Mutations of a nanobody directed at the molybdopterin synthase sulfur carrier subunit

Target, the mammalian molybdopterin synthase sulfur carrier subunit: MFFLLYFAKSAEITGICSETISVPQEIKALQLWNEIETRHPILADVRNQVIFAVRQEYVELGDQLLLLQSGDEVAIIPPISGG

Starting nanobody: EVQLLESGGGLVQAGDSLRLSCAASGRISRNYIIGWFRQAPGKEREFVAAILLIAGRAYYADSVKGRFTISRDNAKNTVYLQMNSLKPEDTAIYYCAAVSLDDLDYAYDGDAYAYWGQGTQVTVSS

The predicted pose of the binder on its target:
């Protein structure tokens, strides 16, 4: 069981700040995002813009294999432009 | 209310390194970004680097990429700026600043940052 945390605009469009999710402990980052998007289809509008973090470390959405542990936090953060 | 305290400034020679620290206290949370700005005499304040506390994602001004590294220690609410290969043009007062993710669109936009430290002087002699 893992925690999803929604920050700022991501919390506004989902209507919640947090929830729990159950997914395989071994999962690709993009596959995890697809599960989240299934629960909140409106997040599809910001898929290419969000910052995705696991255990407070930024993760690119793609083929990166995640090894999740019970109680891990997954953060969904709206984009911040660096320039 | 957030309070920021910079330290680690000093006088060094070109090519040297320095490490600045920004200790944050008060109502700081993982929902903040912390950045470094600098201001040389007679010049406008400019963005140096910023780090997103919840994700560790860093942002850098082009003038410092490859030389400066920003990092964080969330357990201590402290952000570090490692400055390598210092040049005389890096001479400035360096300010730490913080703002909530709710209030920021661009990491480099100093006008959006709500909380500021007092600054620490970095002087690089040739």

Numbering is sequential along each chain and follows no antibody scheme. All structures and effects come from computational prediction, and none has been measured.

The site combines a hydrophobic patch on the target's strands (Phe7, Ile51, Ile77), the nearby Glu73, a loop running from Gln56 to Tyr58, and the C-terminal tail from Ile80 onward. The starting binder reaches target Phe7 and Glu73 with CDR1, covers the patch and loop with CDR2, and lies along the tail with CDR3. Its framework residue Arg72 hydrogen-bonds to the backbone of target Gln56 and forms a salt bridge with target Glu57. This binder is the initial lead, and each design is made from and compared with the current lead.

1. If glycine 56 to alanine and tyrosine 59 to glutamate are engineered into CDR2, the target is predicted to find the binder a far looser partner. Binder Gly56 only grazes target Gln56, whereas binder Tyr59 lies against target Ile80, Ser81 and Gly82 and hydrogen-bonds to the Ile80 backbone. Losing that ring may matter, but the variant has no reliable pose in which to check. The lead is unchanged.

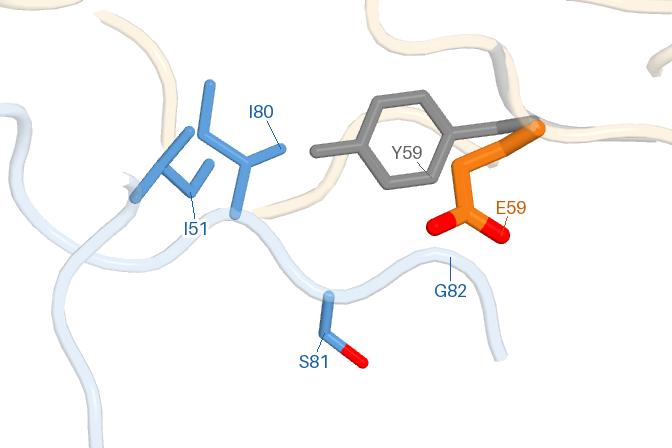
Tyrosine 59 to glutamate, overlaid on the earlier pose near target Ile80, Ser81 and Gly82, with the old side chain gray, the new one orange and target residues blue. Throughout, dashed lines are the polar contacts of just the one model drawn; a bond that most other predictions lack is treated as absent in the text.

2. The variant with arginine 30 to methionine, isoleucine 54 to serine and aspartate 105 to glutamate loses much of its predicted affinity and is set aside. No dependable complex emerges. Methionine cannot reproduce the salt bridge from binder Arg30 to target Glu73, and serine is small and polar where binder Ile54 covers target Phe7 and Ile77. Binder Asp105 bonds to target Ser81 through its backbone, so its replacement is harder to interpret.

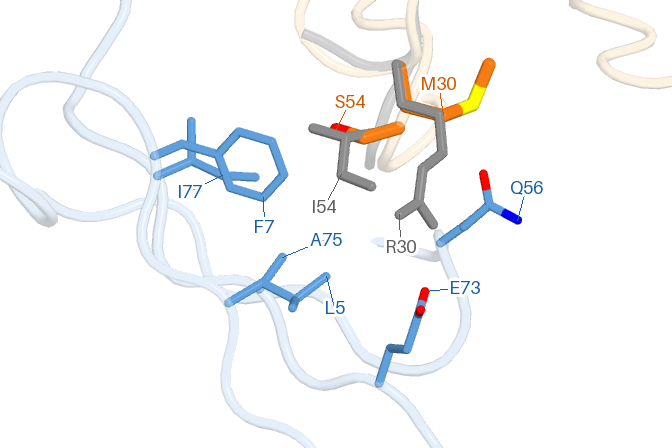
Isoleucine 54 to serine and arginine 30 to methionine, overlaid on the earlier pose near target Phe7, Glu73 and Ile77.

3. On this prediction, alanine 55 to phenylalanine with arginine 57 to leucine would make binding much weaker, so neither is kept. In the lead, binder Ala55 shares a backbone hydrogen bond with target Tyr58, and binder Arg57 rests on target Ile51 and Tyr58. The variant's placement is uncertain, but a ring at 55 could obstruct the close approach that the backbone bond requires.

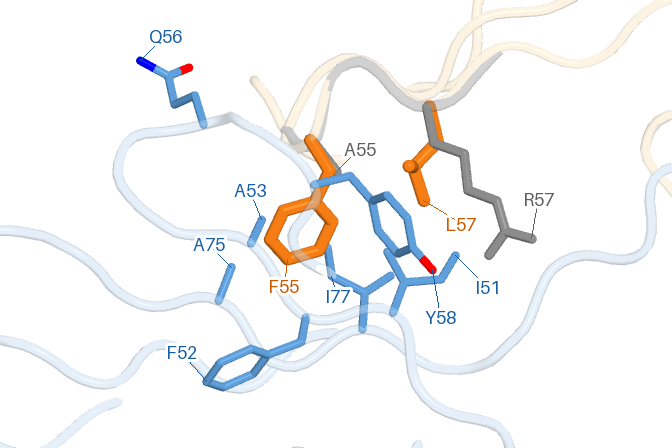
Alanine 55 to phenylalanine and arginine 57 to leucine, overlaid on the earlier pose near target Ile51, Ala53 and Tyr58.

4. With isoleucine 54 to glutamine and alanine 55 to tryptophan, the modelled association seems to deteriorate sharply, and the lead stands. Again no trustworthy pose is found. Glutamine would bring a polar amide to target Phe7 and Ile77, while tryptophan would add still more bulk beside the bond to target Tyr58. Either could be responsible.

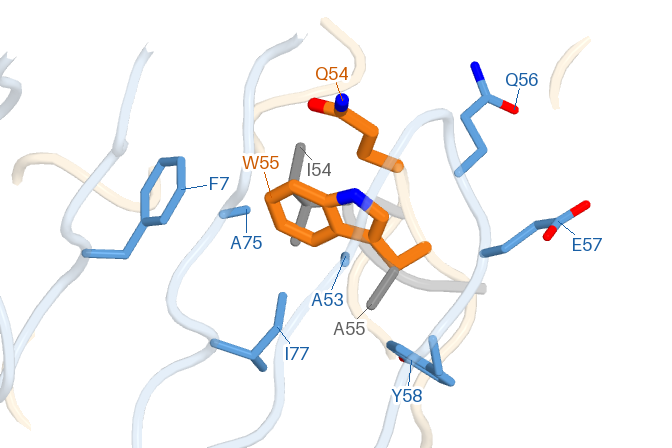
Alanine 55 to tryptophan and isoleucine 54 to glutamine, with target Phe7, Ala53, Tyr58 and Ile77.

5. If leucine 52 to isoleucine and alanine 55 to methionine are introduced, the target is expected to hold the binder far more loosely. Binder Leu52 nestles among target Ile51, Ile77 and Ile80, where moving a side-chain branch might spoil the fit. Methionine, though flexible, again enlarges position 55. The variant cannot be placed with confidence and is dropped.

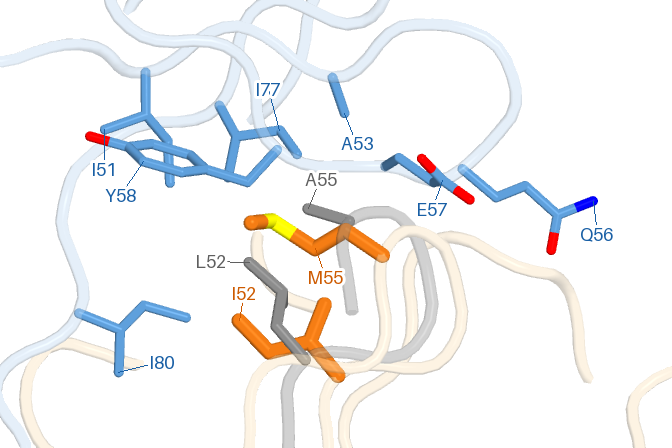
Alanine 55 to methionine and leucine 52 to isoleucine, with target Ile51, Tyr58, Ile77 and Ile80.

6. The variant with glycine 56 to proline and tyrosine 106 to serine suffers a large loss of computed affinity and is discarded. Proline restricts the backbone and may distort CDR2 near target Gln56, while serine removes the CDR3 ring that leans on target Ser81. Without a credible pose, both explanations remain tentative.

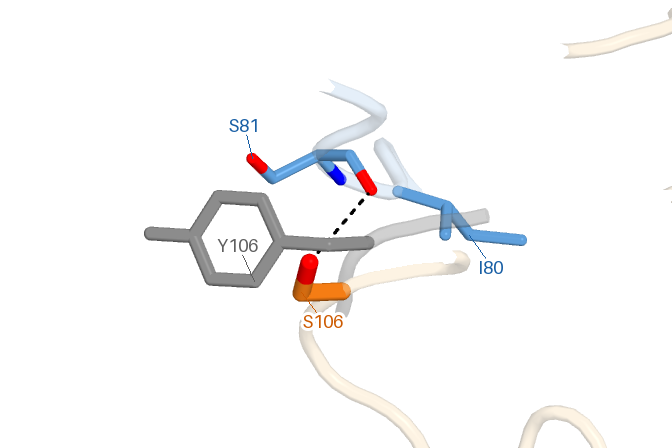
Tyrosine 106 to serine, with target Ile80 and Ser81.

7. On this prediction, arginine 57 to tyrosine, tyrosine 59 to glutamate and tyrosine 106 to aspartate would make binding stronger, and the design becomes the current lead. Binder Tyr57 keeps the contacts with target Ile51 and Tyr58 and also reaches Ile80. Binder Glu59 retains only its contact with target Ile80, while binder Asp106 touches target Ser81 and Gly82 and hydrogen-bonds to the Gly82 backbone. Nearby contacts shift too: binder Ile33 meets target Ile80 as binder Leu52 and Leu101 leave it, and binder Asp105 loses its backbone bond. Glu59 also appears in design 1, so its effect seems to depend on its neighbors. The new ring at 57 may compensate for the one removed at 59.

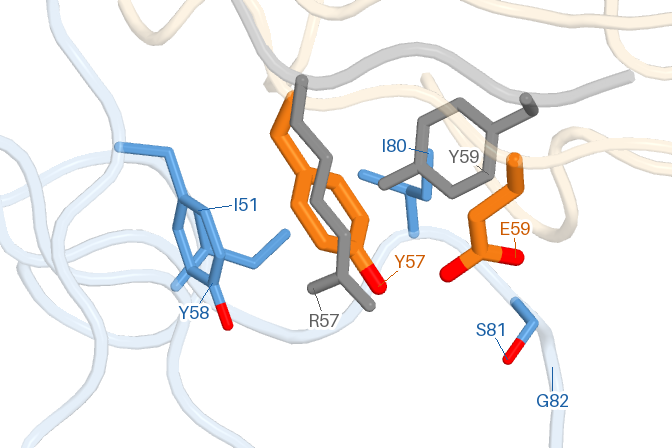
Tyrosine 59 to glutamate and arginine 57 to tyrosine, with target Ile51, Tyr58 and Ile80.

8. With alanine 55 to tyrosine and glutamate 59 to glutamine, the predicted association seems to deteriorate greatly, leaving design 7 in the lead. No convincing complex forms. Glutamine removes a charge beside target Ile80 with little change in size. Suspicion falls more on position 55, where every larger residue tried accompanies a severe loss, though always alongside another mutation.

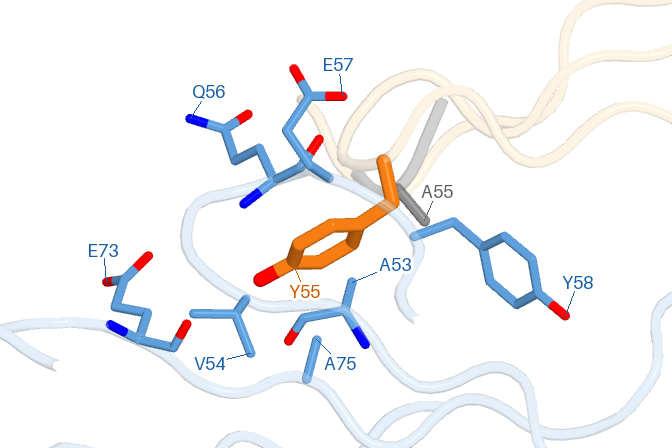
Alanine 55 to tyrosine, overlaid on the earlier pose near target Ala53, Gln56, Glu57 and Tyr58.

9. If asparagine 31 to threonine and tyrosine 108 to histidine are engineered in, the target is predicted to find the binder a tighter partner, and both carry forward in a new lead. Like their predecessors, binder Thr31 sits against target Phe7 and binder His108 against target Ser81. Binder Glu59 gains a hydrogen bond to target Ser81, while binder Ile33 leaves target Ile80 and binder Ile54 leaves target Gln56 and Ile77. Threonine's methyl group may suit the aromatic ring, but the contacts do not clearly explain the gain.

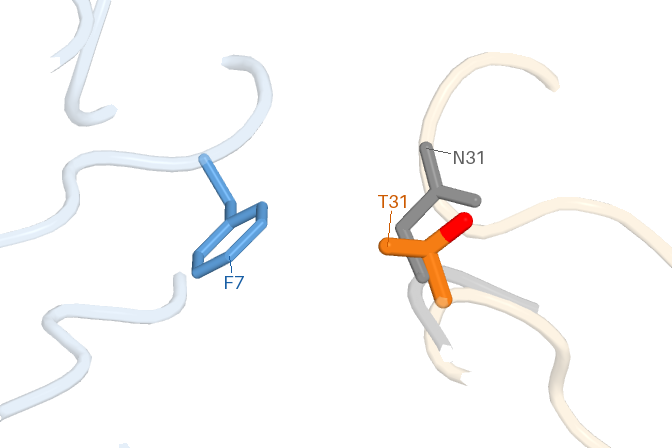
Asparagine 31 to threonine, with target Phe7.

10. The variant with isoleucine 54 to valine, aspartate 105 to threonine and alanine 107 to valine loses predicted affinity and is not adopted. Binder Val54 touches target Ile77 as well as Phe7, binder Val107 preserves the backbone bond and packing with target Ile80, and binder Thr105 makes no persistent contact. However, binder Leu52, Glu59 and Asp106 separate from target Ile51, Ile80 and Ser81, respectively, suggesting that the surrounding fit loosens.

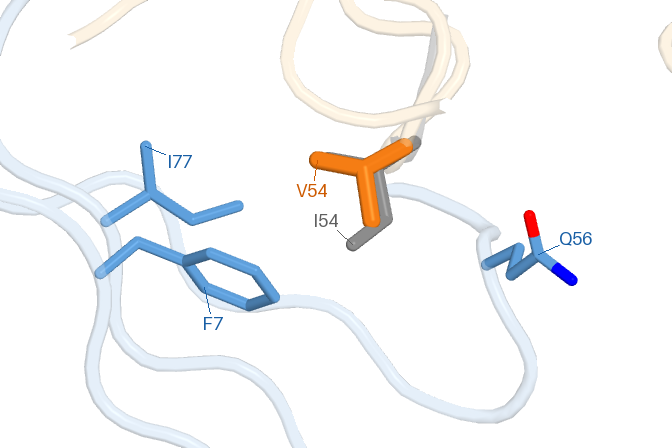
Isoleucine 54 to valine, with target Phe7, Gln56 and Ile77.

11. On this prediction, glycine 56 to proline with tyrosine 57 to histidine would make binding far weaker, and design 9 remains the lead. As in design 6, a variant with proline at 56 yields no reliable pose. Histidine is also smaller and more polar than binder Tyr57, and may cover target Ile51, Tyr58 and Ile80 less well.

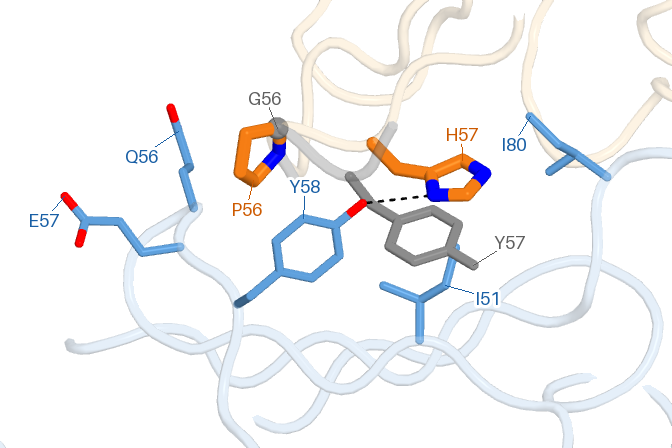
Tyrosine 57 to histidine and glycine 56 to proline, with target Ile51, Gln56, Tyr58 and Ile80.

12. With aspartate 105 to phenylalanine and aspartate 106 to tyrosine, the computed association seems to deteriorate, so the lead keeps both aspartates. Binder Asp105 only brushes target Ile80, and phenylalanine finds no lasting partner. The restored binder Tyr106 reaches target Gly82 as well as Ser81, but binder His108 loses touch with Ser81. Extra aromatic bulk here seems to rearrange the hold on the tail without improving it.

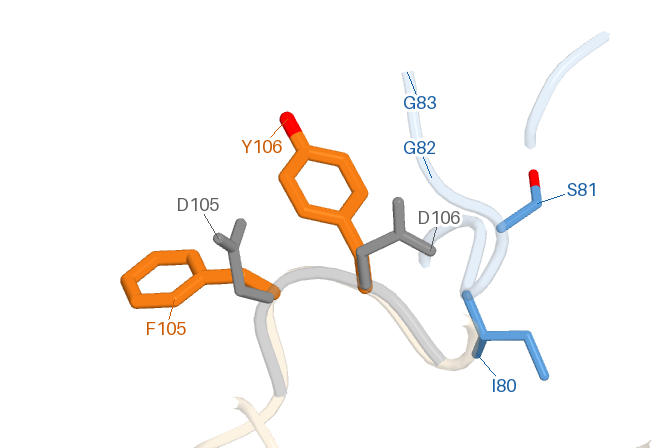
Aspartate 106 to tyrosine and aspartate 105 to phenylalanine, with target Ile80, Ser81 and Gly82.

13. If isoleucine 54 to phenylalanine and tyrosine 57 to phenylalanine are introduced, the target is expected to find the binder a looser partner, and the lead is retained. Binder Phe54 extends from target Phe7 to Gln56 and Ala75, and binder Phe57 keeps the tyrosine's partners. Yet binder Leu52 leaves target Ile51 and binder Leu101 leaves target Ile77. The ring at 54 may disturb its neighbors, or the missing hydroxyl at 57 may matter.

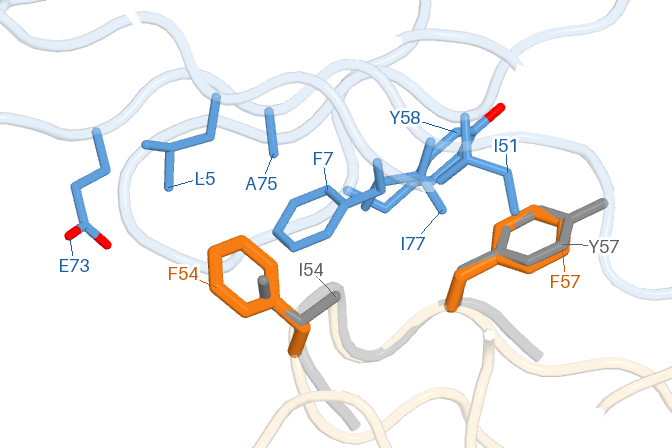
Isoleucine 54 to phenylalanine and tyrosine 57 to phenylalanine, with target Phe7, Ile51, Tyr58 and Ala75.

14. The variant with arginine 30 to phenylalanine, tyrosine 57 to asparagine and glutamate 59 to serine loses a great deal of modelled affinity and is set aside. It gives up the charge that pairs with target Glu73, the ring that spans target Ile51, Tyr58 and Ile80, and the glutamate that bonds to target Ser81. Its pose is unresolved, and these costs cannot be separated.

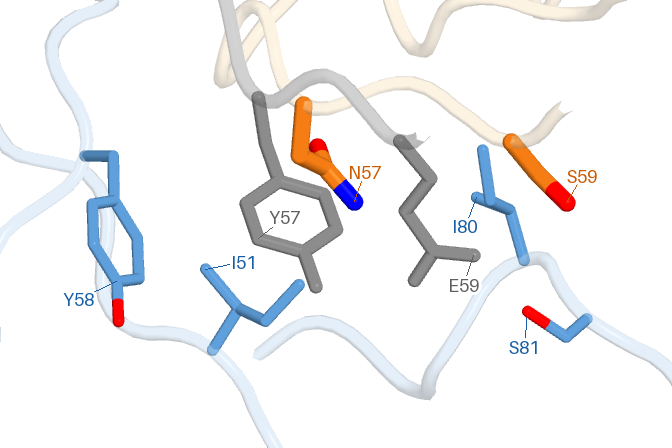
Tyrosine 57 to asparagine and glutamate 59 to serine, with target Ile51, Tyr58, Ile80 and Ser81.

15. On this prediction, isoleucine 54 to methionine with alanine 107 to histidine would make binding much weaker, so the lead stays. Binder Met54 contacts target Ile77 in addition to Phe7. Binder His107 touches target Ile80 and Ser81 and bonds to the Ile80 backbone, but alanine's backbone-to-backbone pairing is gone. Binder Leu52, Glu59 and Asp106 lose the same contacts as in design 10, which also alters positions 54 and 107. A larger residue at 107 may displace the tail.

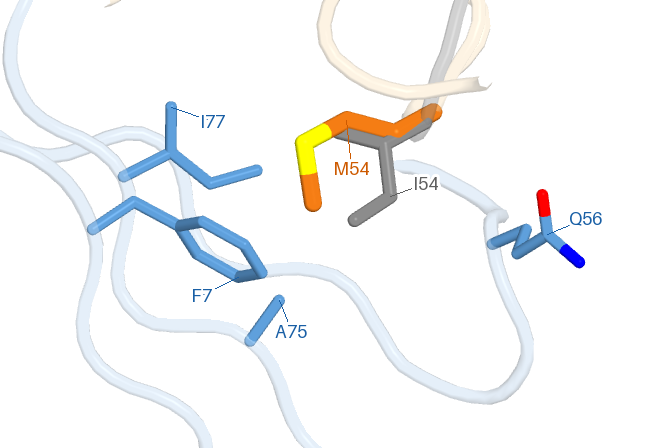
Isoleucine 54 to methionine, with target Phe7, Ala75 and Ile77.

16. With glycine 56 to alanine and leucine 104 to valine, the predicted association seems to improve, and this design becomes the current lead. Binder Ala56 only skims target Gln56 and Glu57. Binder Val104 draws back from target Ile80, which binder Ile33 and Leu52 now contact again. The shorter side chain may let Ile80 settle against them, and alanine may steady CDR2. Ala56 is also present in design 1, so it does not help in every combination.

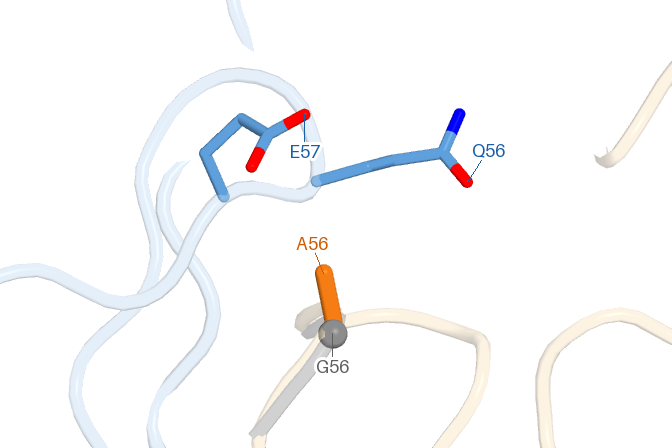
Glycine 56 to alanine, with target Gln56 and Glu57.

17. If tyrosine 57 to phenylalanine and alanine 107 to valine are engineered in, the target is predicted to find the binder a far looser partner, and neither is kept. Binder Phe57 still meets target Ile51, Tyr58 and Ile80, and binder Val107 still pairs with the Ile80 backbone. Binder Glu59 slips off target Ile80, but this hardly explains so large a drop. Each mutation also features in an earlier predicted loss, again with other changes.

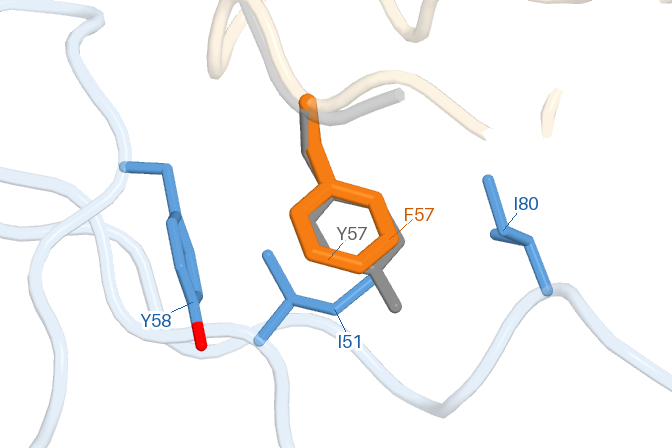
Tyrosine 57 to phenylalanine, with target Ile51, Tyr58 and Ile80.

The best overall is design 16, which is predicted to bind far better than the starting nanobody, with moderate confidence in its modelled interface. It carries Thr31, Ala56, Tyr57, Glu59, Val104, Asp106 and His108.

Final nanobody: EVQLLESGGGLVQAGDSLRLSCAASGRISRTYIIGWFRQAPGKEREFVAAILLIAAYAEYADSVKGRFTISRDNAKNTVYLQMNSLKPEDTAIYYCAAVSLDDVDDAHDGDAYAYWGQGTQVTVSS

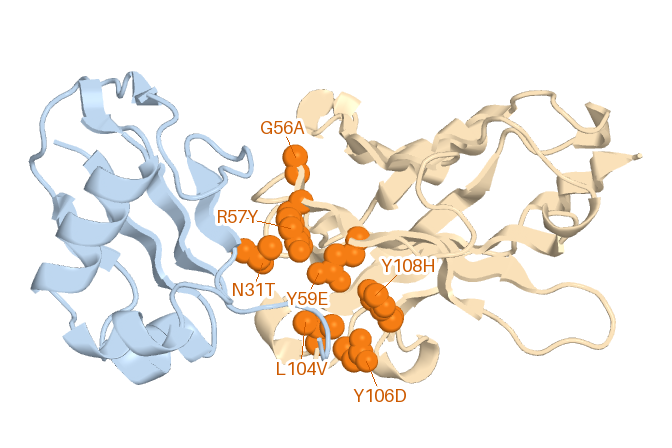
The final complex, with the target pale blue, the binder pale orange and side chains that differ from the start as orange spheres.

The predictions favor a binder that covers the target's hydrophobic patch and encloses its Ile80, although no mutation is tested alone and each preference is an inference. Aliphatic side chains at binder Ile33, Leu52, Ile54 and Leu101, joined by Thr31, cover target Phe7, Ile77 and Ile80. A tyrosine at binder position 57 spans target Ile51, Tyr58 and Ile80. Small residues at binder positions 55 and 107 appear to suit the backbone bonds to target Tyr58 and Ile80. At the edges, binder Arg30 and Arg72 supply positive charge to target Glu73 and Glu57, while the polar binder residues Glu59 and His108 meet target Ser81.

The same predictions argue against enlarging binder position 55 or 107, placing proline at 56, removing the charge at 30, or adding aromatic pairs at 105 and 106. They also disfavor replacing Ile54 or Tyr57, even with similar side chains. Extra contacts at a mutated position are a poor guide when neighboring residues lose theirs.